# Shaping a minibinder for an acyl-CoA-binding protein

A phenylalanine projects from a loop of our target, acyl-CoA-binding domain-containing protein 2 from an unclassified Coemansia. Beside it lie helices bearing lysines and tyrosines, and against this surface sits a 74-residue helical minibinder. Every structure and binding outcome here comes from computation, not measurement.

Target sequence: MENTELQNQFKTATEQVEEVPKKLTQEEQLKLQDQFETAAKQVQELPKKPTNDEKLKLYGLYKQANSGDVDTEKPGMFEFEKKAKWDAWNNIKGQSKDDAKTKYIALVKELQAKYAE

Starting binder: SEELTEEEREEKKEELRQMMDDYMEQQIAEDAAEAAKEGGLGPFWADFAVQFYEENKEEIKRAFDAAIEEALSQ

In silico complex, binder last:
Amino acid sequence: MENTELQNQFKTATEQVEEVPKKLTQEEQLKLQDQFETAAKQVQELPKKPTNDEKLKLYGLYKQANSGDVDTEKPGMFEFEKKAKWDAWNNIKGQSKDDAKTKYIALVKELQAKYAE
Amino acid sequence: SEELTEEEREEKKEELRQMMDDYMEQQIAEDAAEAAKEGGLGPFWADFAVQFYEENKEEIKRAFDAAIEEALSQ
């Protein structure tokens, strides 16, 4: 059961995807989730620290990707950092989880290129 | 009964400031722990919280001091 058999199984699976959309969606979501989790690890390994604005953008997208629209109350007077984080998340209310994951991945790639120097 | 000497007032202010510092430290730790459960972002968010606090510490201190003064005036 060598590479040829695996290639045939792959071709058959892709052909069935044309006829069974739910299998395609689930498989694509698993791949996107893996890429999203990889990007989250990569941002922790940046050679230079992002600015607070860049971190807040990452935070908002991360929360939207995992939880969808902001569903918590606006933080209180002494919750300074939570308010900044909440605002970043609330700013992108309405984006789908998948769009947020895609944008998160793209932002991490952008930051990797910015800080490679 | 509710009036404090200036010395007692300063001691109470410092006590309240320490309580608010402890509160902020706890909030930073809770945010880092929550992020760690969401895919290993803990060090990133812990660093964000520390950096945010340092960059804004004078504004935060002024806000705490104003709130403490208002509370002691009540």
């Amino acid at each position: 059961m060598e590479n040829t058999e695996l290639q045939n199984q792959f071709k058959t699976a892709t052909e069935q995807v044309e006829e069974v959309p739910k299998k395609l969606t689930q498989e694509e979501q698993l791949k996107l989730q893996d890429q999203f989790e990889t990007a989250a690890k990569q941002v922790q390994e940046l050679p230079k620290k992002p600015t607070n604005d860049e971190k807040l953008k990452l935070y908002g997208l991360y929360k939207q990707a995992n939880s969808g629209d902001v569903d918590t109350e606006k933080p209180g007077m002494f919750e300074f950092e939570k308010k900044a984080k909440w605002d970043a998340w609330n700013n992108i209310k309405g984006q789908s989880k998948d769009d947020a994951k895609t944008k998160y991945i793209a932002l991490v790639k952008e930051l990797q290129a910015k800080y490679a120097e | 009964s509710e009036e404090l000497t200036e010395e007692e007032r300063e001691e109470k202010k410092e006590e309240l400031r320490q309580m608010m510092d402890d509160y902020m430290e706890q909030q930073i730790a809770e945010d880092a722990a929550e992020a760690a459960k969401e895919g290993g972002l803990g060090p990133f968010w812990a660093d964000f919280a520390v950096q945010f606090y340092e960059e804004n510490k004078e504004e935060i201190k002024r806000a705490f001091d104003a709130a403490i003064e208002e509370a002691l005036s009540q």

Each candidate mutates the running best binder and is compared with it.

## The target's helical face and its edges

Q: How does predicted affinity change with E38R and Q51M?

A: It holds steady. In the binder's loop, Arg38 gives up glutamate's salt bridge to target Lys63 and only grazes Tyr62. In its second helix, Met51 loses a hydrogen bond to target Lys55 but makes a backbone one to Asn52. New contacts from binder Tyr23 and Gln27 may compensate.

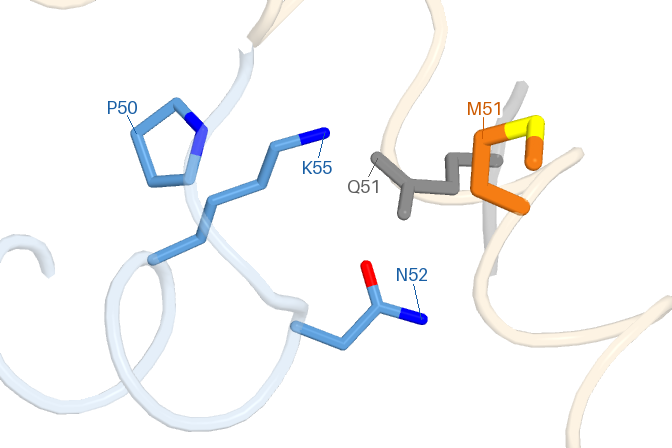
Q51M near target Pro50, Asn52 and Lys55, with the old side chain gray, the new one orange and target residues blue. Dashes in these pictures mark polar contacts in a single prediction; the description keeps to bonds found in a majority of the models.

Q: Any binding benefit from D47P with F52M?

A: None. They are a large predicted liability, leaving no reliable pose. Binder Asp47 had formed salt bridges with target Lys49 and Lys55, while Phe52 lay against Phe80, Glu81 and Ala84. Losing the charge, straining the helix with proline or removing the ring could each be responsible.

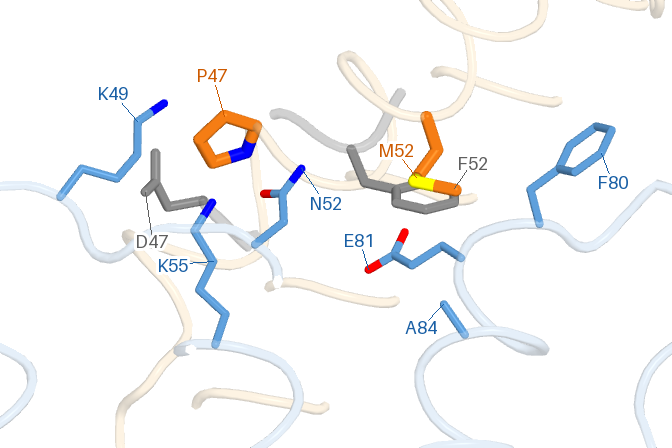
D47P and F52M near target Lys49, Lys55, Phe80, Glu81 and Ala84.

Q: Is binding worse or better with F48Y?

A: Neither, as modelled. Tyrosine keeps phenylalanine's contacts with target Asn52, Lys55 and Lys85, and trades Leu56 for Glu81. This central position apparently has room for a hydroxyl on its ring.

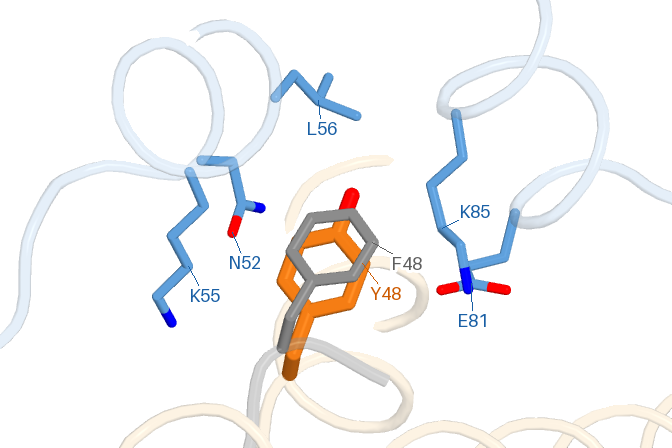
F48Y among target Asn52, Lys55, Leu56, Glu81 and Lys85.

Q: What do L41M and F44L do to predicted affinity?

A: It rises, and this becomes the running best. Early in the binder's second helix, Met41 reaches target Leu58 as well as Tyr62. The smaller Leu44 releases Val43 and Leu58, keeps Pro50 and Lys55, and adds a backbone hydrogen bond to Gln44. The pair may share this hydrophobic patch more comfortably, though neither can be credited separately.

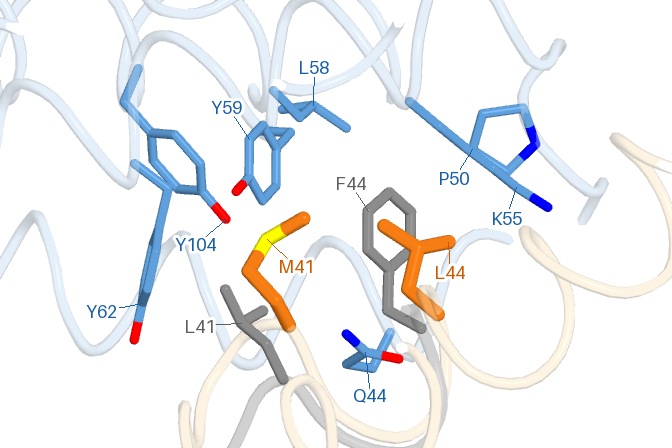
L41M and F44L near target Gln44, Pro50, Lys55, Leu58 and Tyr62.

Q: Does W45M bring any benefit?

A: Yes, a predicted benefit, and it is carried forward. Tryptophan touched target Lys55, Leu56, Tyr59 and Lys85; methionine keeps only Tyr59 and Lys85. Yet binder Glu38 and Met41 now reach Tyr59, and Tyr23 hydrogen-bonds to the backbone of target Phe78. A slimmer, flexible side chain may let its neighbours settle closer.

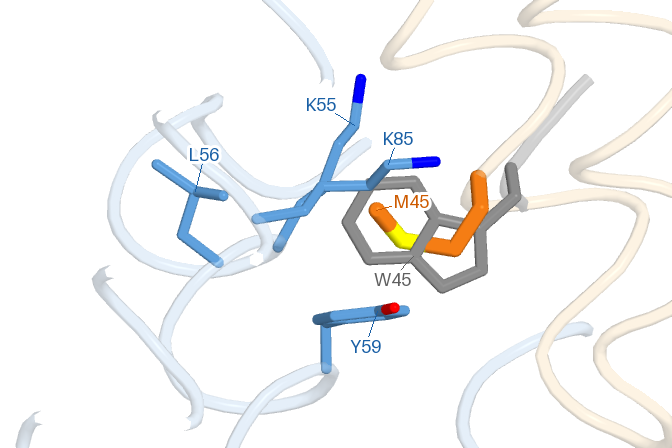
W45M beside target Lys55, Leu56, Tyr59 and Lys85.

## Around target Glu81

Q: Is binding worse or better with A36L and A49P?

A: Neither; the prediction is about the same. Position 36, in the binder's first helix, makes no lasting target contact with either side chain. Pro49 rests against target Glu81, which alanine only brushed, while binder Asp47 loses its packing against Lys49.

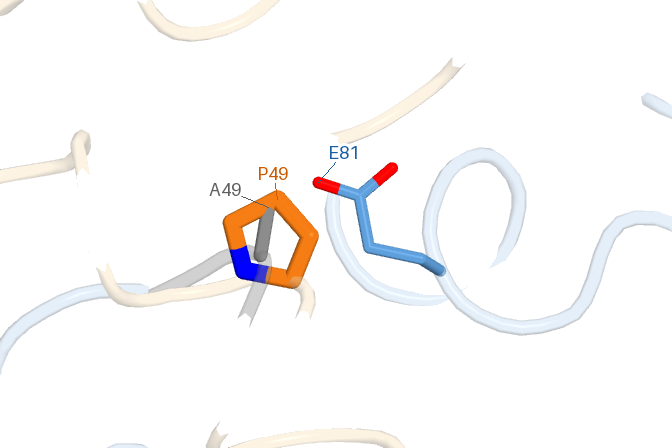
A49P beside target Glu81.

Q: How does predicted affinity respond to M20F with A49P?

A: It holds steady. Position 20, also in the first helix, has no consistent target contact before or after. Pro49 again meets target Glu81, amid a mixture of gains and losses elsewhere.

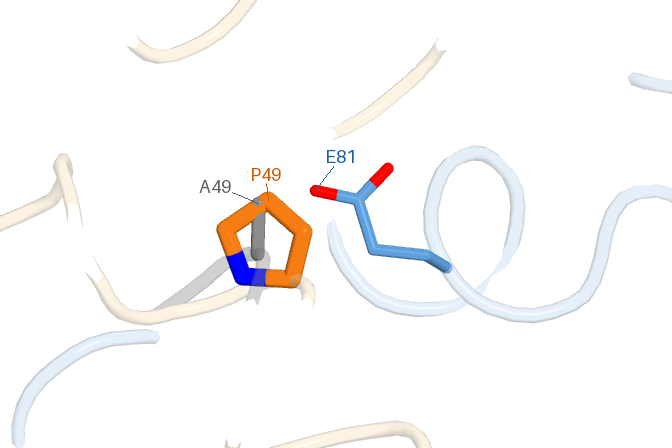
A49P against target Glu81.

Q: Any benefit from M20F with D31N?

A: Yes, a predicted gain, and both join the running best. Binder Asp31 held a negative charge close to target Glu81. Neutral Asn31 hydrogen-bonds to that glutamate and lies against both it and Lys82. Phe20 still makes no steady contact, so relief of repulsion is the likelier explanation, although D31N is never tried alone.

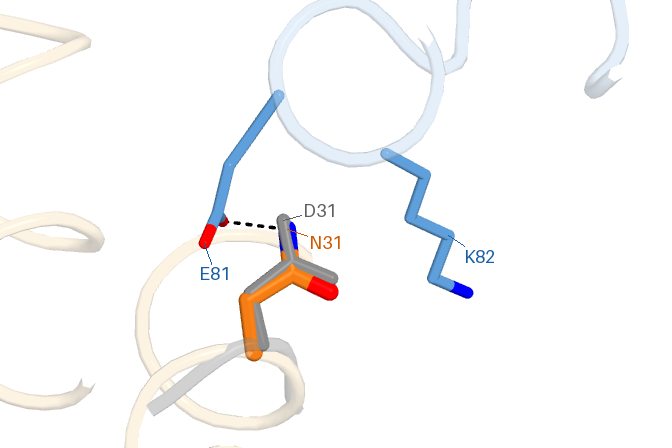
D31N beside target Glu81 and Lys82.

## The target's phenylalanine pair

Q: Is binding worse or better with F64E?

A: Worse, by prediction. Late in the second helix, binder Phe64 covered target Phe78 and Phe80; glutamate holds neither. Binder Phe20 moves onto Phe78, and Tyr23 loses its hydrogen bond there. A carboxylate seems a poor partner for these nonpolar rings.

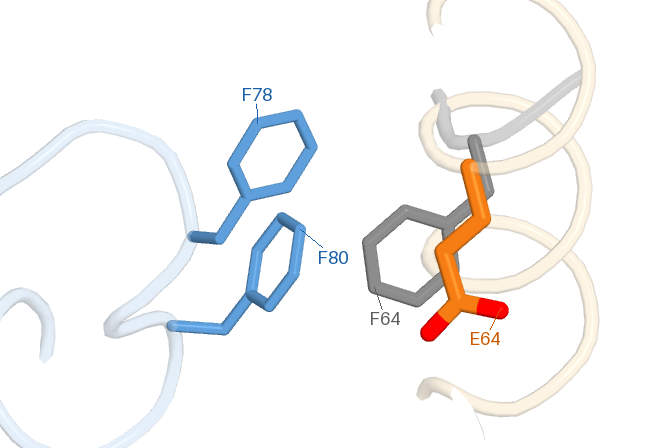
F64E near target Phe78 and Phe80.

Q: What happens to predicted affinity when A49P accompanies F64E?

A: It falls. Pro49 gains its contact with target Glu81, but Glu64 again abandons both phenylalanines. Since F64E is harmful alone, it probably accounts for this loss too.

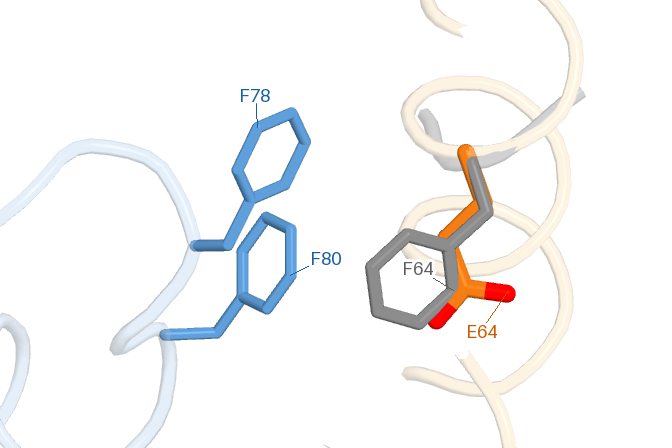
F64E next to target Phe78 and Phe80.

Q: Any benefit from A63S?

A: No benefit and no harm are predicted. Serine sits against target Phe80 just as alanine did, suggesting that a small polar group fits here. Elsewhere, binder Glu38 loses its salt bridge to Lys63 without evident cost.

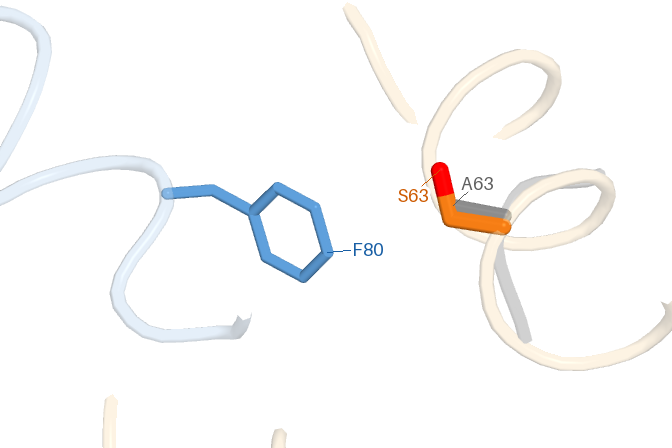
A63S against target Phe80.

## Near target Val43 and Gln44

Q: Is binding worse or better with L44V?

A: Neither, in the model. In the running best, binder Leu44 touches target Val43 and Pro50. Valine keeps Val43 and exchanges Pro50 for Lys55, so either aliphatic side chain appears adequate.

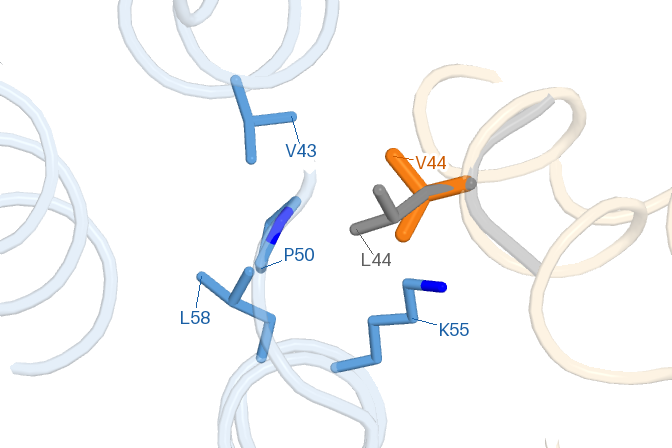
L44V among target Val43, Pro50, Lys55 and Leu58.

Q: How does G40A change predicted affinity?

A: It stays about level. This binder loop residue keeps its backbone hydrogen bond to target Gln44, loses the one to Tyr62, and gains contact with the target's own Ala40. The exchange looks roughly even.

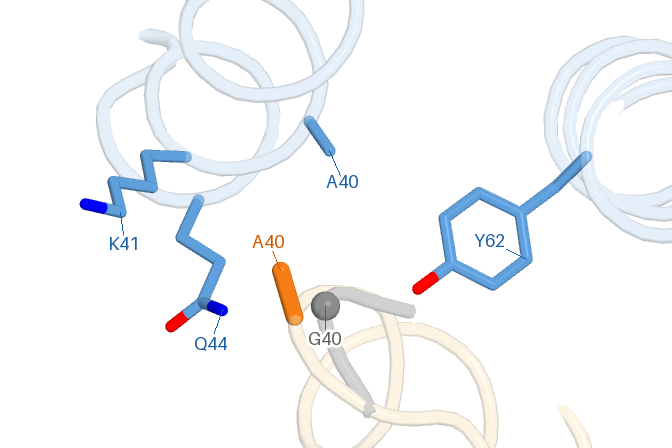
G40A near target Ala40, Gln44 and Tyr62.

## The rim and centre of the interface

Q: Any benefit from M24R with Q51S?

A: None. The pair is a predicted liability. Binder Met24 lay against target Phe80, a contact arginine does not sustain, and Tyr23 loses its bond to Phe78. Ser51 still hydrogen-bonds to target Asn52. That points toward position 24, without isolating it.

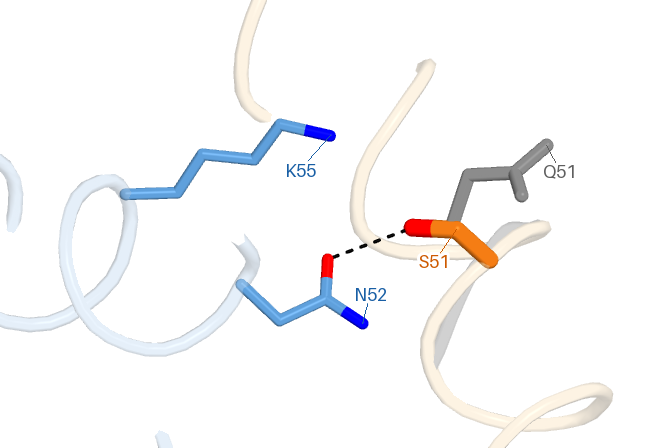
Q51S near target Asn52 and Lys55.

Q: Is binding worse or better with Q27R and F48T?

A: Far worse, as computed, with no dependable placement of the binder. Binder Gln27 scarcely reached target Lys82, whereas Phe48 spanned Asn52, Lys55, Leu56, Glu81 and Lys85. Threonine probably cannot fill that space, though an arginine near Lys82 could also contribute.

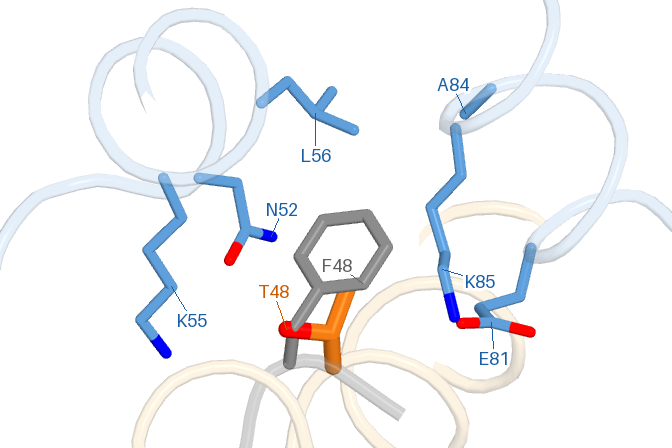
F48T among target Asn52, Lys55, Leu56, Glu81 and Lys85.

Q: How does predicted affinity change with N31R?

A: It falls. Arginine replaces the hydrogen bond to target Glu81 with a salt bridge, but brings positive charge close to Lys82 and Lys85. Binder Phe64 also slips off Phe80. Considering aspartate, asparagine and arginine together, we can infer that either charge meets repulsion here.

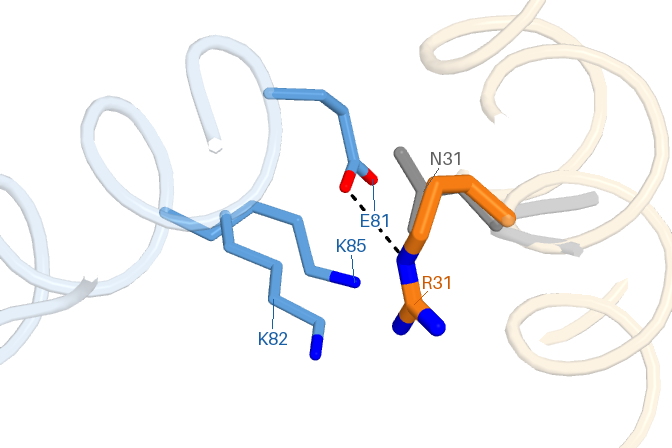
N31R among target Glu81, Lys82 and Lys85.

Q: Any benefit from P43M?

A: Neither benefit nor harm is predicted. Binder Pro43 rested against target Gln44, which methionine hardly reaches. This edge contact seems to contribute little.

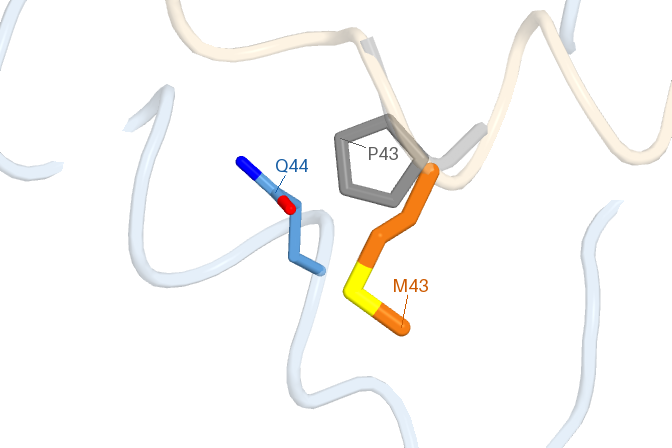
P43M beside target Gln44.

Q: Is binding worse or better with L44K and F52L?

A: Far worse, by prediction, and no trustworthy pose emerges. Lys44 puts a charge where leucine met nonpolar target Val43 and Pro50. Leu52 removes the ring that lay against Phe80, Glu81 and Ala84. Both candidates lacking Phe52 lose their pose, but each carries a second mutation, so its importance remains an inference.

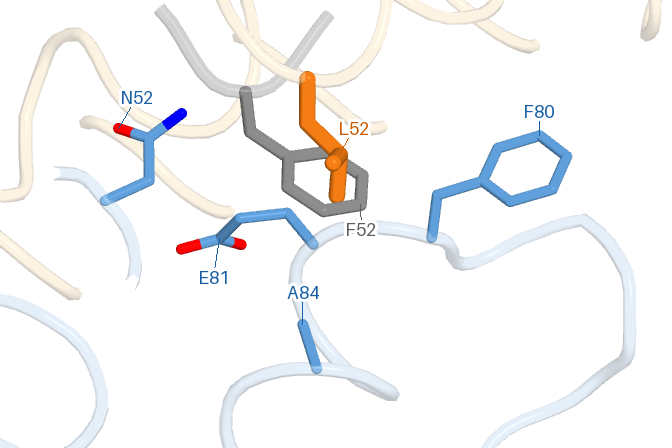
F52L near target Asn52, Phe80, Glu81 and Ala84.

## The whole interface

The best design carries M20F, D31N, L41M, F44L and W45M. It is predicted to bind far better than the start, with a confidently modelled interface.

Final binder: SEELTEEEREEKKEELRQMFDDYMEQQIAENAAEAAKEGGMGPLMADFAVQFYEENKEEIKRAFDAAIEEALSQ

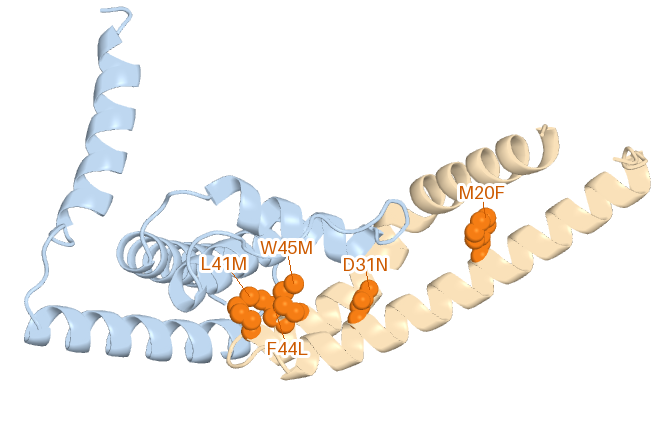
The final complex, with the target pale blue, the binder pale orange and side chains that differ from the start as orange spheres.

Q: What does this target want from a binder?

A: The predictions favor nonpolar cover for target Phe78 and Phe80, supplied by binder Met24, Phe52, Ile60, Phe64 and Ala67. They also favor an aromatic ring at binder position 48, either phenylalanine or tyrosine.

Around target Val43, Leu58, Tyr59 and Tyr62, moderate hydrophobic side chains fare better than the starting arrangement: methionine at binder positions 41 and 45, and leucine or valine at 44. Neutral asparagine at 31 suits the mixed charges of target Glu81, Lys82 and Lys85, while binder Asp47 pairs with Lys49 and Lys55. Binder positions 43 and 63 tolerate the changes tried.

The predictions argue against glutamate at 64 and arginine at 31. On the less certain evidence of paired mutations, they also discourage charge at 24 or 44, proline at 47, and removing the rings at 48 and 52.